Researcher: This site on an AA1-like domain-containing protein from Periconia mixes aromatic rings with charged and amide side chains. How does a binder cover the rings without leaving polar groups stranded?

The target sequence is: MQFLTLATLFAATAIASPLAARSTELVSTSDAVIVRNSDESVASISFTLSLDSTGETTGCTTGADANPDVNDPKFYYCDKKEYFFRYNEQVGYARFKLALVHQTSAFGGLQGNMTIGCNGPLPKVCSQVGKAEATLCSDDSCT

The starting minibinder, our first reference, is: DKKIVKTLYFNPEIPNNIDEFINVVKKILKKLKKTDDIEEILKKIRKLLKEAMKKGEVVEIQFYSN

Computed backbone of the complex, before any changes:
Amino acid sequence: MQFLTLATLFAATAIASPLAARSTELVSTSDAVIVRNSDESVASISFTLSLDSTGETTGCTTGADANPDVNDPKFYYCDKKEYFFRYNEQVGYARFKLALVHQTSAFGGLQGNMTIGCNGPLPKVCSQVGKAEATLCSDDSCT
Amino acid sequence: DKKIVKTLYFNPEIPNNIDEFINVVKKILKKLKKTDDIEEILKKIRKLLKEAMKKGEVVEIQFYSN
């Protein structure tokens, strides 16, 4: 079963979409662990997501042996279901790019990307050192 | 190159309203001045949202311009 991305292409150059009132949130990830299979593909991703403004936290995980596939990406819910994430890309040997979303309304919310860097014990386990931060934005400027 | 001009998320695990979501999609499509197939697009999206409700899966809808 797939999460569906629907693209609507318009060959119209006459419309500039005005920016609506923009909102942002600063979030951080900590204690991230990426577990790899023997072929070094990602088996699972877990982390703690924190919202800077409120101190709210939630645990987020793909689940063990989920094998998230960048060629057929899907969203995973965090423990608080208004937060969800997707594994988009490995951007280095120990650097992984995630999409993060905080759903703040029935139509959407704040979105952004985060790159998590991690260390050993490699190759199987990659544990985050410190924190990573991202800005989530109500428009697409943070993705 | 095409650019993403808007992204919407439908999340069945929080309070939602399919009719309101479809109205927002319709408004965005009208702002983008677009295909004569708008009602067919909305019909397909409504079907996807109904399936998402059954499966508990997030739907991401991205709008592009060229």

Modeller: The structures and binding changes we discuss all come from computation, and none is an observation.

Researcher: What does the candidate K34I+I41T+V58M do?

Modeller: It ranks far worse. In the reference, binder Lys34 touches target Phe10, Ile41 has no stable contact, and Val58 rests against target Phe3, Phe75, Tyr77 and Phe84. A longer methionine might crowd those rings, but the candidate has no reliable pose to show it.

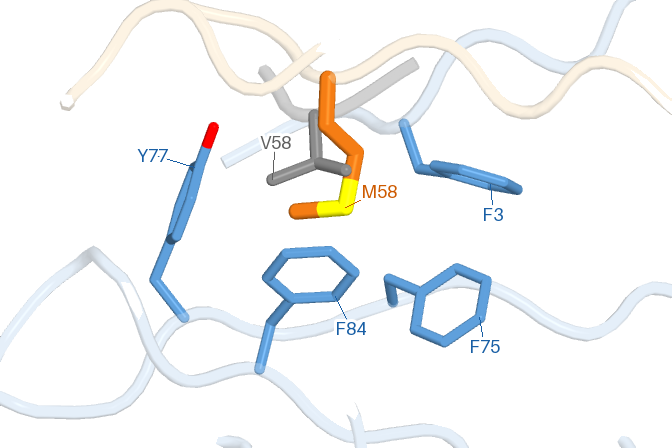
V58M beside target Phe3, Phe75, Tyr77 and Phe84, with the old side chain gray, the new one orange and target residues blue. Dashes in these pictures mark polar contacts in a single prediction; the description keeps to bonds found in a majority of the models.

Researcher: And N11F+I14F+L29M?

Modeller: Predicted binding is much weaker, and the pose is uncertain. Binder Asn11 normally hydrogen-bonds to target Tyr77 and the Lys81 backbone, which phenylalanine's ring cannot do. The other changes also replace contacts, Ile14's with target Glu82 and Gln103 and Leu29's with target Phe10, so the cause stays open.

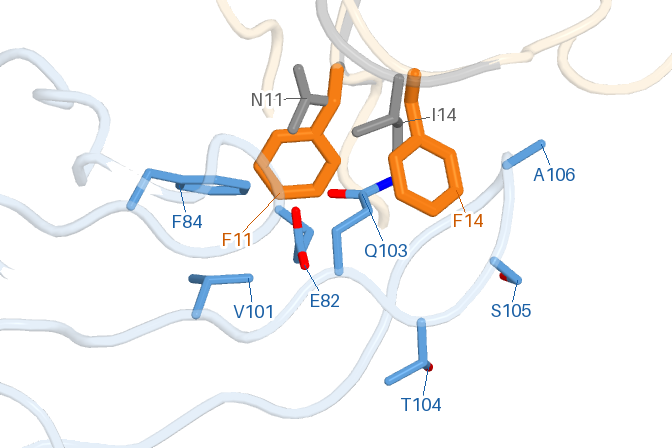
N11F+I14F overlaid on the reference pose, near target Glu82, Phe84 and Gln103.

Researcher: What about Y9W, in the first strand?

Modeller: It is superior by the score and becomes the reference. Like tyrosine, binder Trp9 lies against target Phe84, Val101, Gly108 and Gln111. As the pose shifts, it adds Gly109 but gives up the Phe75 contact and the hydrogen bond to Gln111. Glycines leave room for a broad ring, so the extra coverage plausibly outweighs those losses.

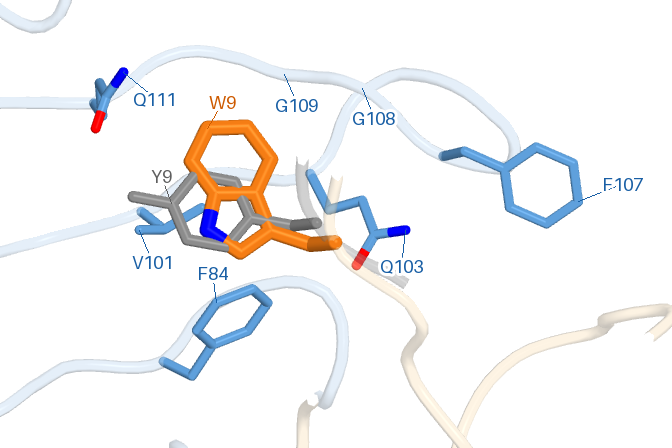
Y9W among target Phe84, Val101, Gly108, Gly109 and Gln111.

Researcher: How does I4H+L8W+E13W compare?

Modeller: It is predicted to impair binding greatly. Binder His4 adds a hydrogen bond to target Asp140, while Trp8 still touches target Phe107 and Trp13 still touches target Tyr77 and Lys81. Binder Ile14 loses Lys81, but these contacts hardly explain so large a drop.

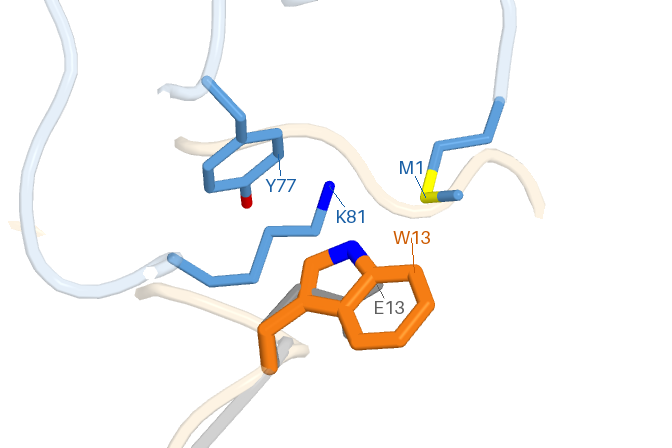
E13W near target Tyr77 and Lys81, with the reference overlaid on the new pose.

Researcher: And N11T, in the loop after that strand?

Modeller: That ranks worse. Binder Thr11 keeps a hydrogen bond to target Gln103 and gains contact with Phe84, but loses asparagine's bonds to Tyr77 and the Lys81 backbone. A short hydroxyl side chain probably cannot bridge the partners that the amide reaches.

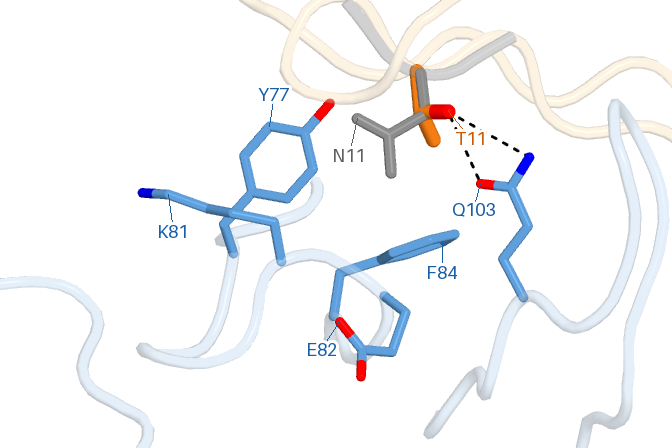
N11T among target Tyr77, Lys81, Phe84 and Gln103.

Researcher: What does E20K do in the first helix?

Modeller: Predicted binding is about the same. Binder Lys20 leans on target Phe107 as glutamate does, which suggests that the sign of the charge matters little here.

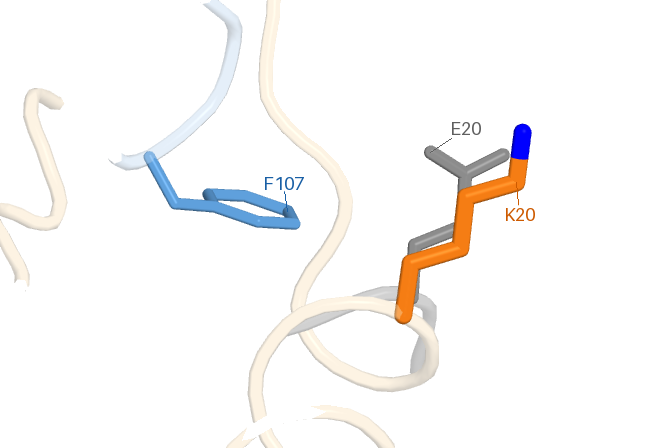
E20K beside target Phe107.

Researcher: And E20D?

Modeller: It ranks level with the reference. The shorter binder Asp20 still reaches target Phe107, so a long side chain seems unnecessary. Neither change at this position is kept.

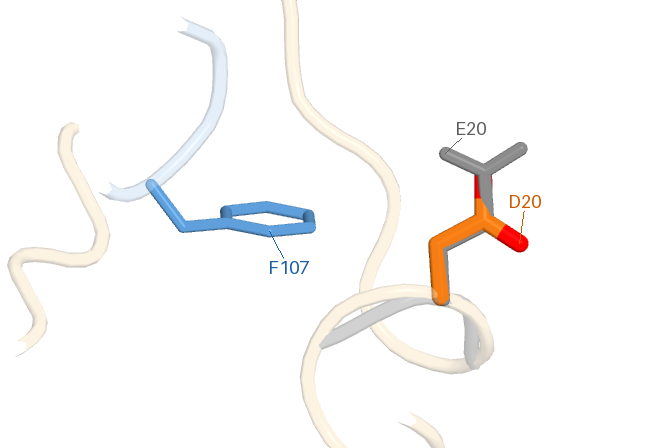
E20D beside target Phe107, with the reference overlaid on the new pose.

Researcher: What about L8Q+E20P+F21L?

Modeller: This candidate is inferior by the score. All three binder positions still touch target Phe107, though binder Trp9 loses its backbone hydrogen bond to target Gln103. Glutamine is more polar, leucine is smaller than phenylalanine, and proline can strain a helix, so any of them could weaken the packing around that ring.

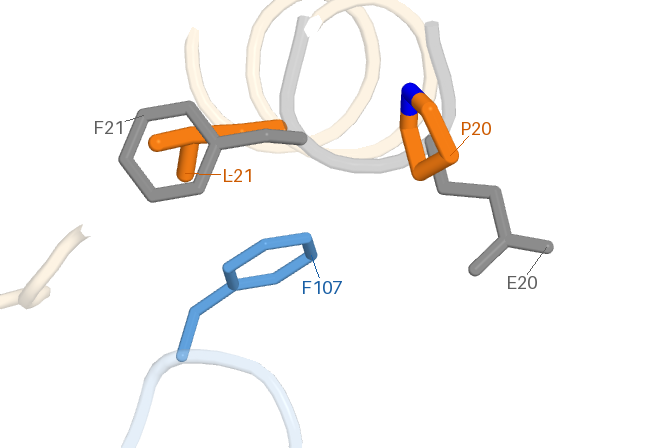
E20P+F21L beside target Phe107.

Researcher: How does P15A+E20A+I41R fare?

Modeller: Predicted binding is stronger, making this the new reference. Binder Ala15 meets target Ala106, where proline had no stable contact. Ala20 stays on target Phe107, and Arg41, like isoleucine, has no lasting target partner. The pose shifts, moving binder Ile14 from target Lys81 to Glu82. Removing proline may let the loop settle closer, but no single change can take the credit.

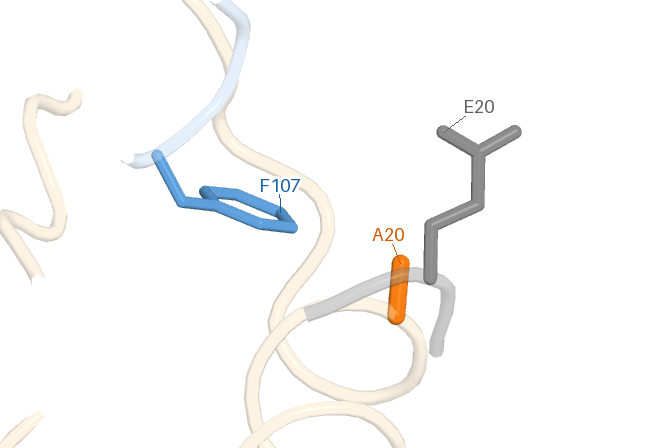
E20A beside target Phe107.

Researcher: And K6A+N17D+K27E?

Modeller: The ranking hardly moves. Binder positions 6 and 27 have no stable target contact before or after, and position 17 only grazes target Phe107. That may be why the added negative charge is tolerated.

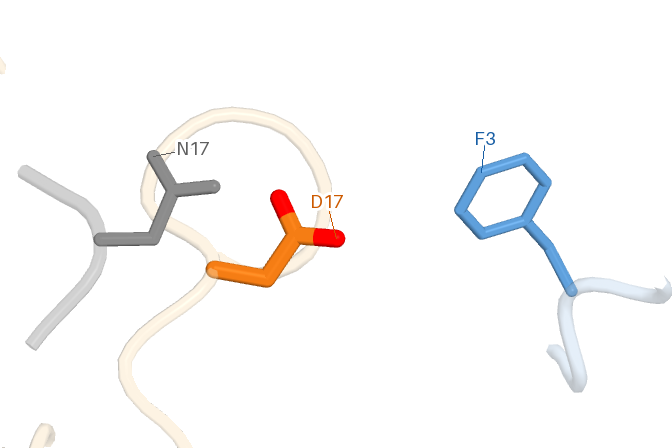
N17D shown with target Phe3.

Researcher: What happens with L8R+N11I+P12I?

Modeller: It is far inferior by the score, with no trustworthy pose. Arginine puts a charge where binder Leu8 meets target Phe107, isoleucine cannot make the side-chain hydrogen bonds of binder Asn11, and replacing Pro12, which skims target Tyr77, may loosen the loop. Their effects cannot be separated.

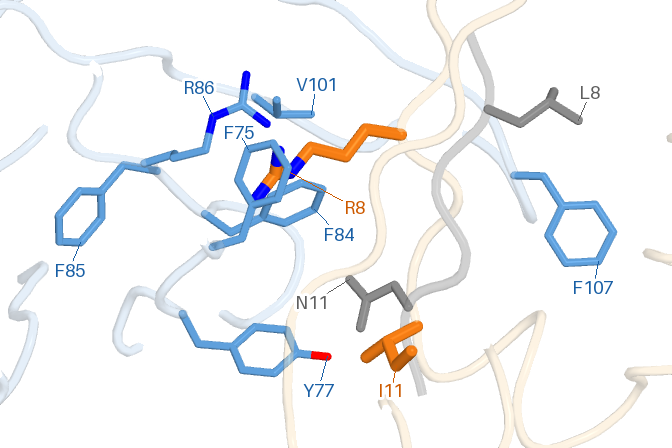
L8R+N11I overlaid on the reference pose, near target Tyr77, Phe84 and Phe107.

Researcher: And E13R+A15L+E57L?

Modeller: Predicted binding is essentially unchanged. Binder Arg13 stays against target Tyr77 and Lys81, adding a hydrogen bond involving the backbone at the Lys81 contact. Leu15 trades target Ala106 for Phe107, and Leu57 forfeits glutamate's salt bridge to target Lys74. Gains and losses may cancel, or each may be small.

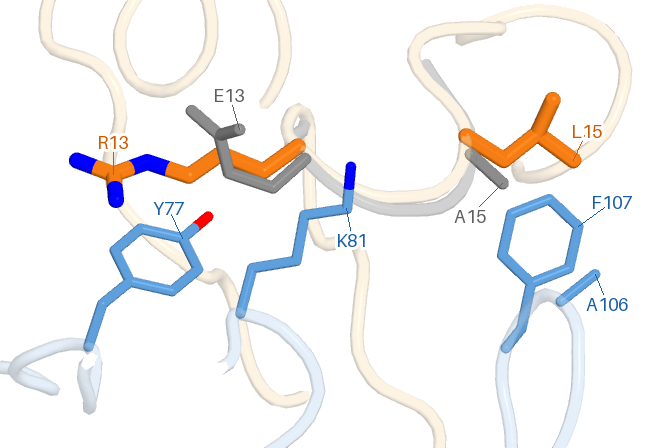
E13R+A15L near target Tyr77, Lys81, Ala106 and Phe107.

Researcher: What about V24Y+V58D+E60L?

Modeller: It ranks much worse, and no dependable pose emerges. Aspartate brings a charge to where binder Val58 meets target Phe75, Tyr77 and Phe84. Leucine cannot form binder Glu60's salt bridge to target Arg86, and tyrosine adds bulk where binder Val24 meets target Phe107. Each is a plausible cost.

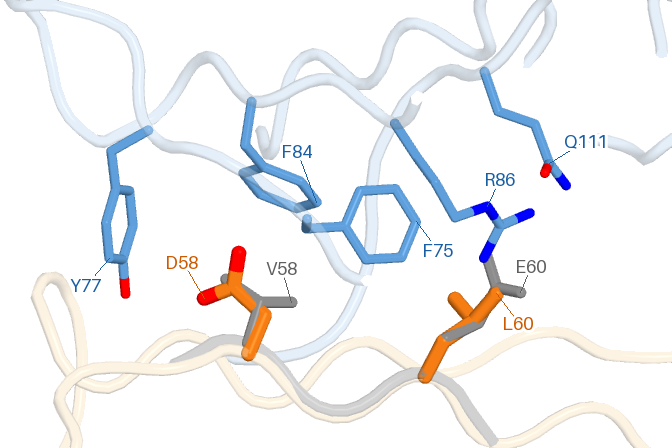
V58D+E60L overlaid on the reference pose, near target Phe75, Tyr77, Phe84 and Arg86.

Researcher: Does K31A matter?

Modeller: It scores about the same. Binder Lys31 has no stable target contact and alanine merely brushes target Ile15, so this helix position seems peripheral.

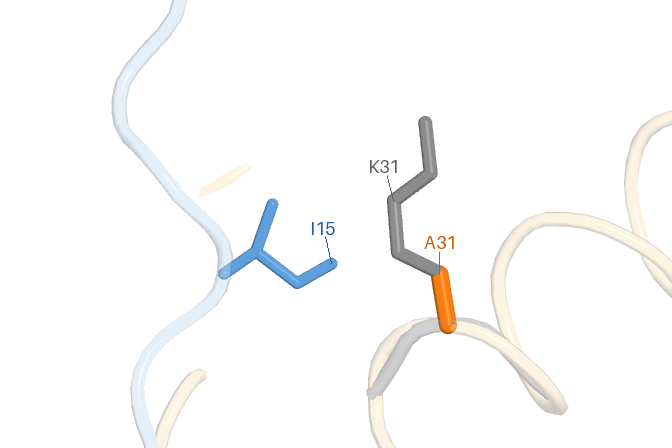
K31A near target Ile15, with the reference overlaid on the new pose.

Researcher: And T7D?

Modeller: It is predicted to impair binding. Binder Thr7 lightly touches target Phe107 and Gln111, whereas Asp7 hydrogen-bonds to Gln111 in a shifted pose. The contacts don't explain the loss, though aspartate suits a strand less well than threonine and is costly to strip of water.

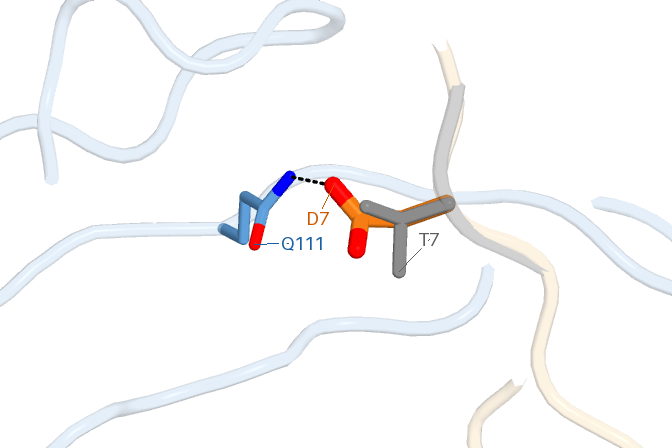
T7D beside target Gln111, with the reference overlaid on the new pose.

Researcher: How about N11L+E13D+I14Q?

Modeller: Predicted binding is far weaker. Binder Leu11 touches target Tyr77, Phe84 and Gln103 but makes none of asparagine's hydrogen bonds. Asp13 gains a salt bridge to target Lys81, and Gln14 bonds to that residue's backbone instead of resting on Glu82 and Gln103. The new polar links apparently do not make up for what the loop loses.

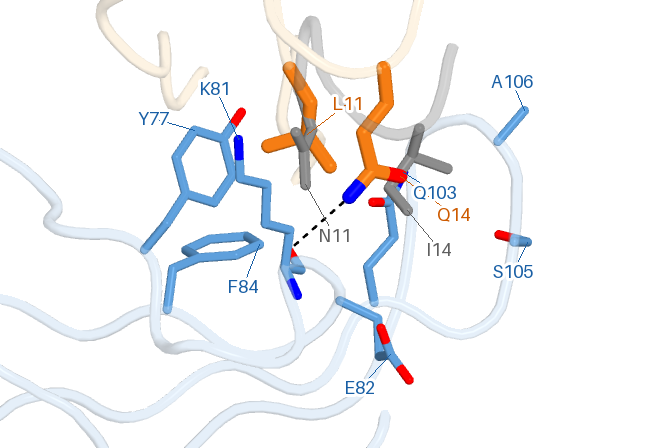
N11L+I14Q among target Tyr77, Lys81, Glu82, Phe84 and Gln103.

Researcher: And N11H?

Modeller: It ranks worse. Binder His11 keeps the hydrogen bond to the backbone of target Lys81 and touches Phe84, but loses the bonds to Tyr77 and Gln103. Threonine also keeps only part of this network, so the amide's reach and geometry seem to matter more than polarity alone.

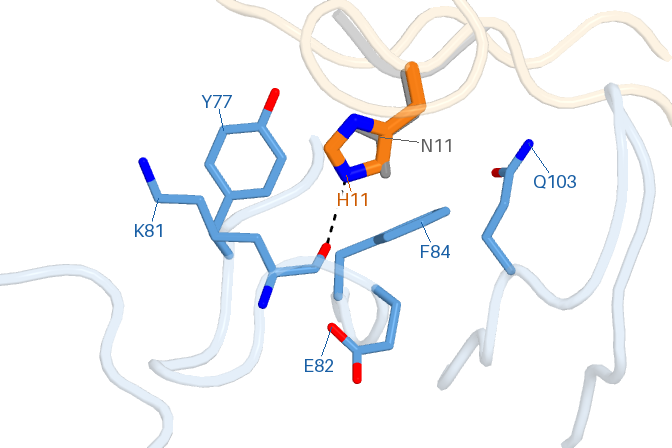
N11H among target Tyr77, Lys81, Phe84 and Gln103.

Researcher: What does V24T do?

Modeller: It roughly ties with the reference, which stays. Binder Thr24 has valine's shape but is more polar, and its contact with target Phe107 becomes marginal. This edge of the contact appears forgiving.

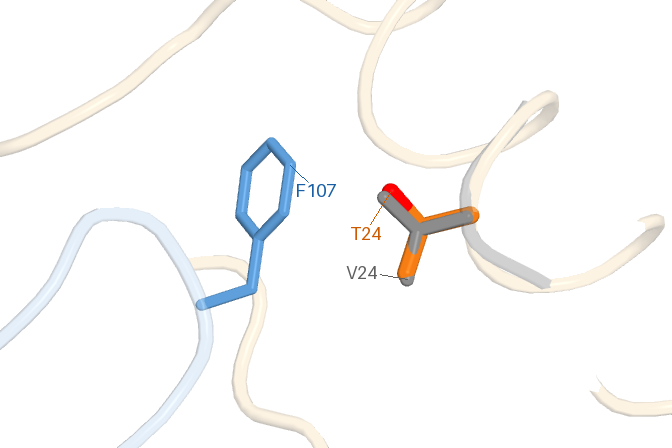
V24T beside target Phe107, with the reference overlaid on the new pose.

Researcher: Which design is best overall?

Modeller: The one carrying Y9W+P15A+E20A+I41R, which ranks far better than the start and has a confidently predicted interface.

Its sequence is: DKKIVKTLWFNPEIANNIDAFINVVKKILKKLKKTDDIEERLKKIRKLLKEAMKKGEVVEIQFYSN

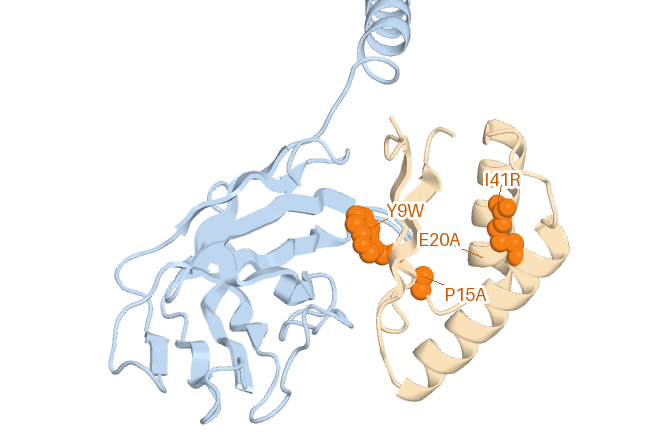
The final complex, with the target pale blue, the binder pale orange and side chains that differ from the start as orange spheres.

Researcher: So what does this target want from a binder?

Modeller: The predictions favor a broad aromatic at binder position 9, with tryptophan covering target Phe84, Val101, Gly108 and Gly109, touching Phe75 in the final pose, and pairing its backbone with that of Phe107. At binder position 11 they favor asparagine, whose amide links target Tyr77, Gln103 and the Lys81 backbone.

Around these, the best design sets binder Leu8, Ala20, Phe21 and Val24 against target Phe107, and binder Ala15 against target Ala106. Compact binder Val58 meets the target's aromatic cluster, and binder Glu60 pairs with target Arg86. Support for keeping Leu8, Phe21, Val58 and Glu60 comes only from combined changes, while positions 20, 24 and 31 tolerate some variation.

The predictions argue against replacing binder Asn11 or putting aspartate at position 7 and, more tentatively, against adding charge or bulk at positions 8 and 58. An extra hydrogen bond or salt bridge does not by itself mean stronger predicted binding.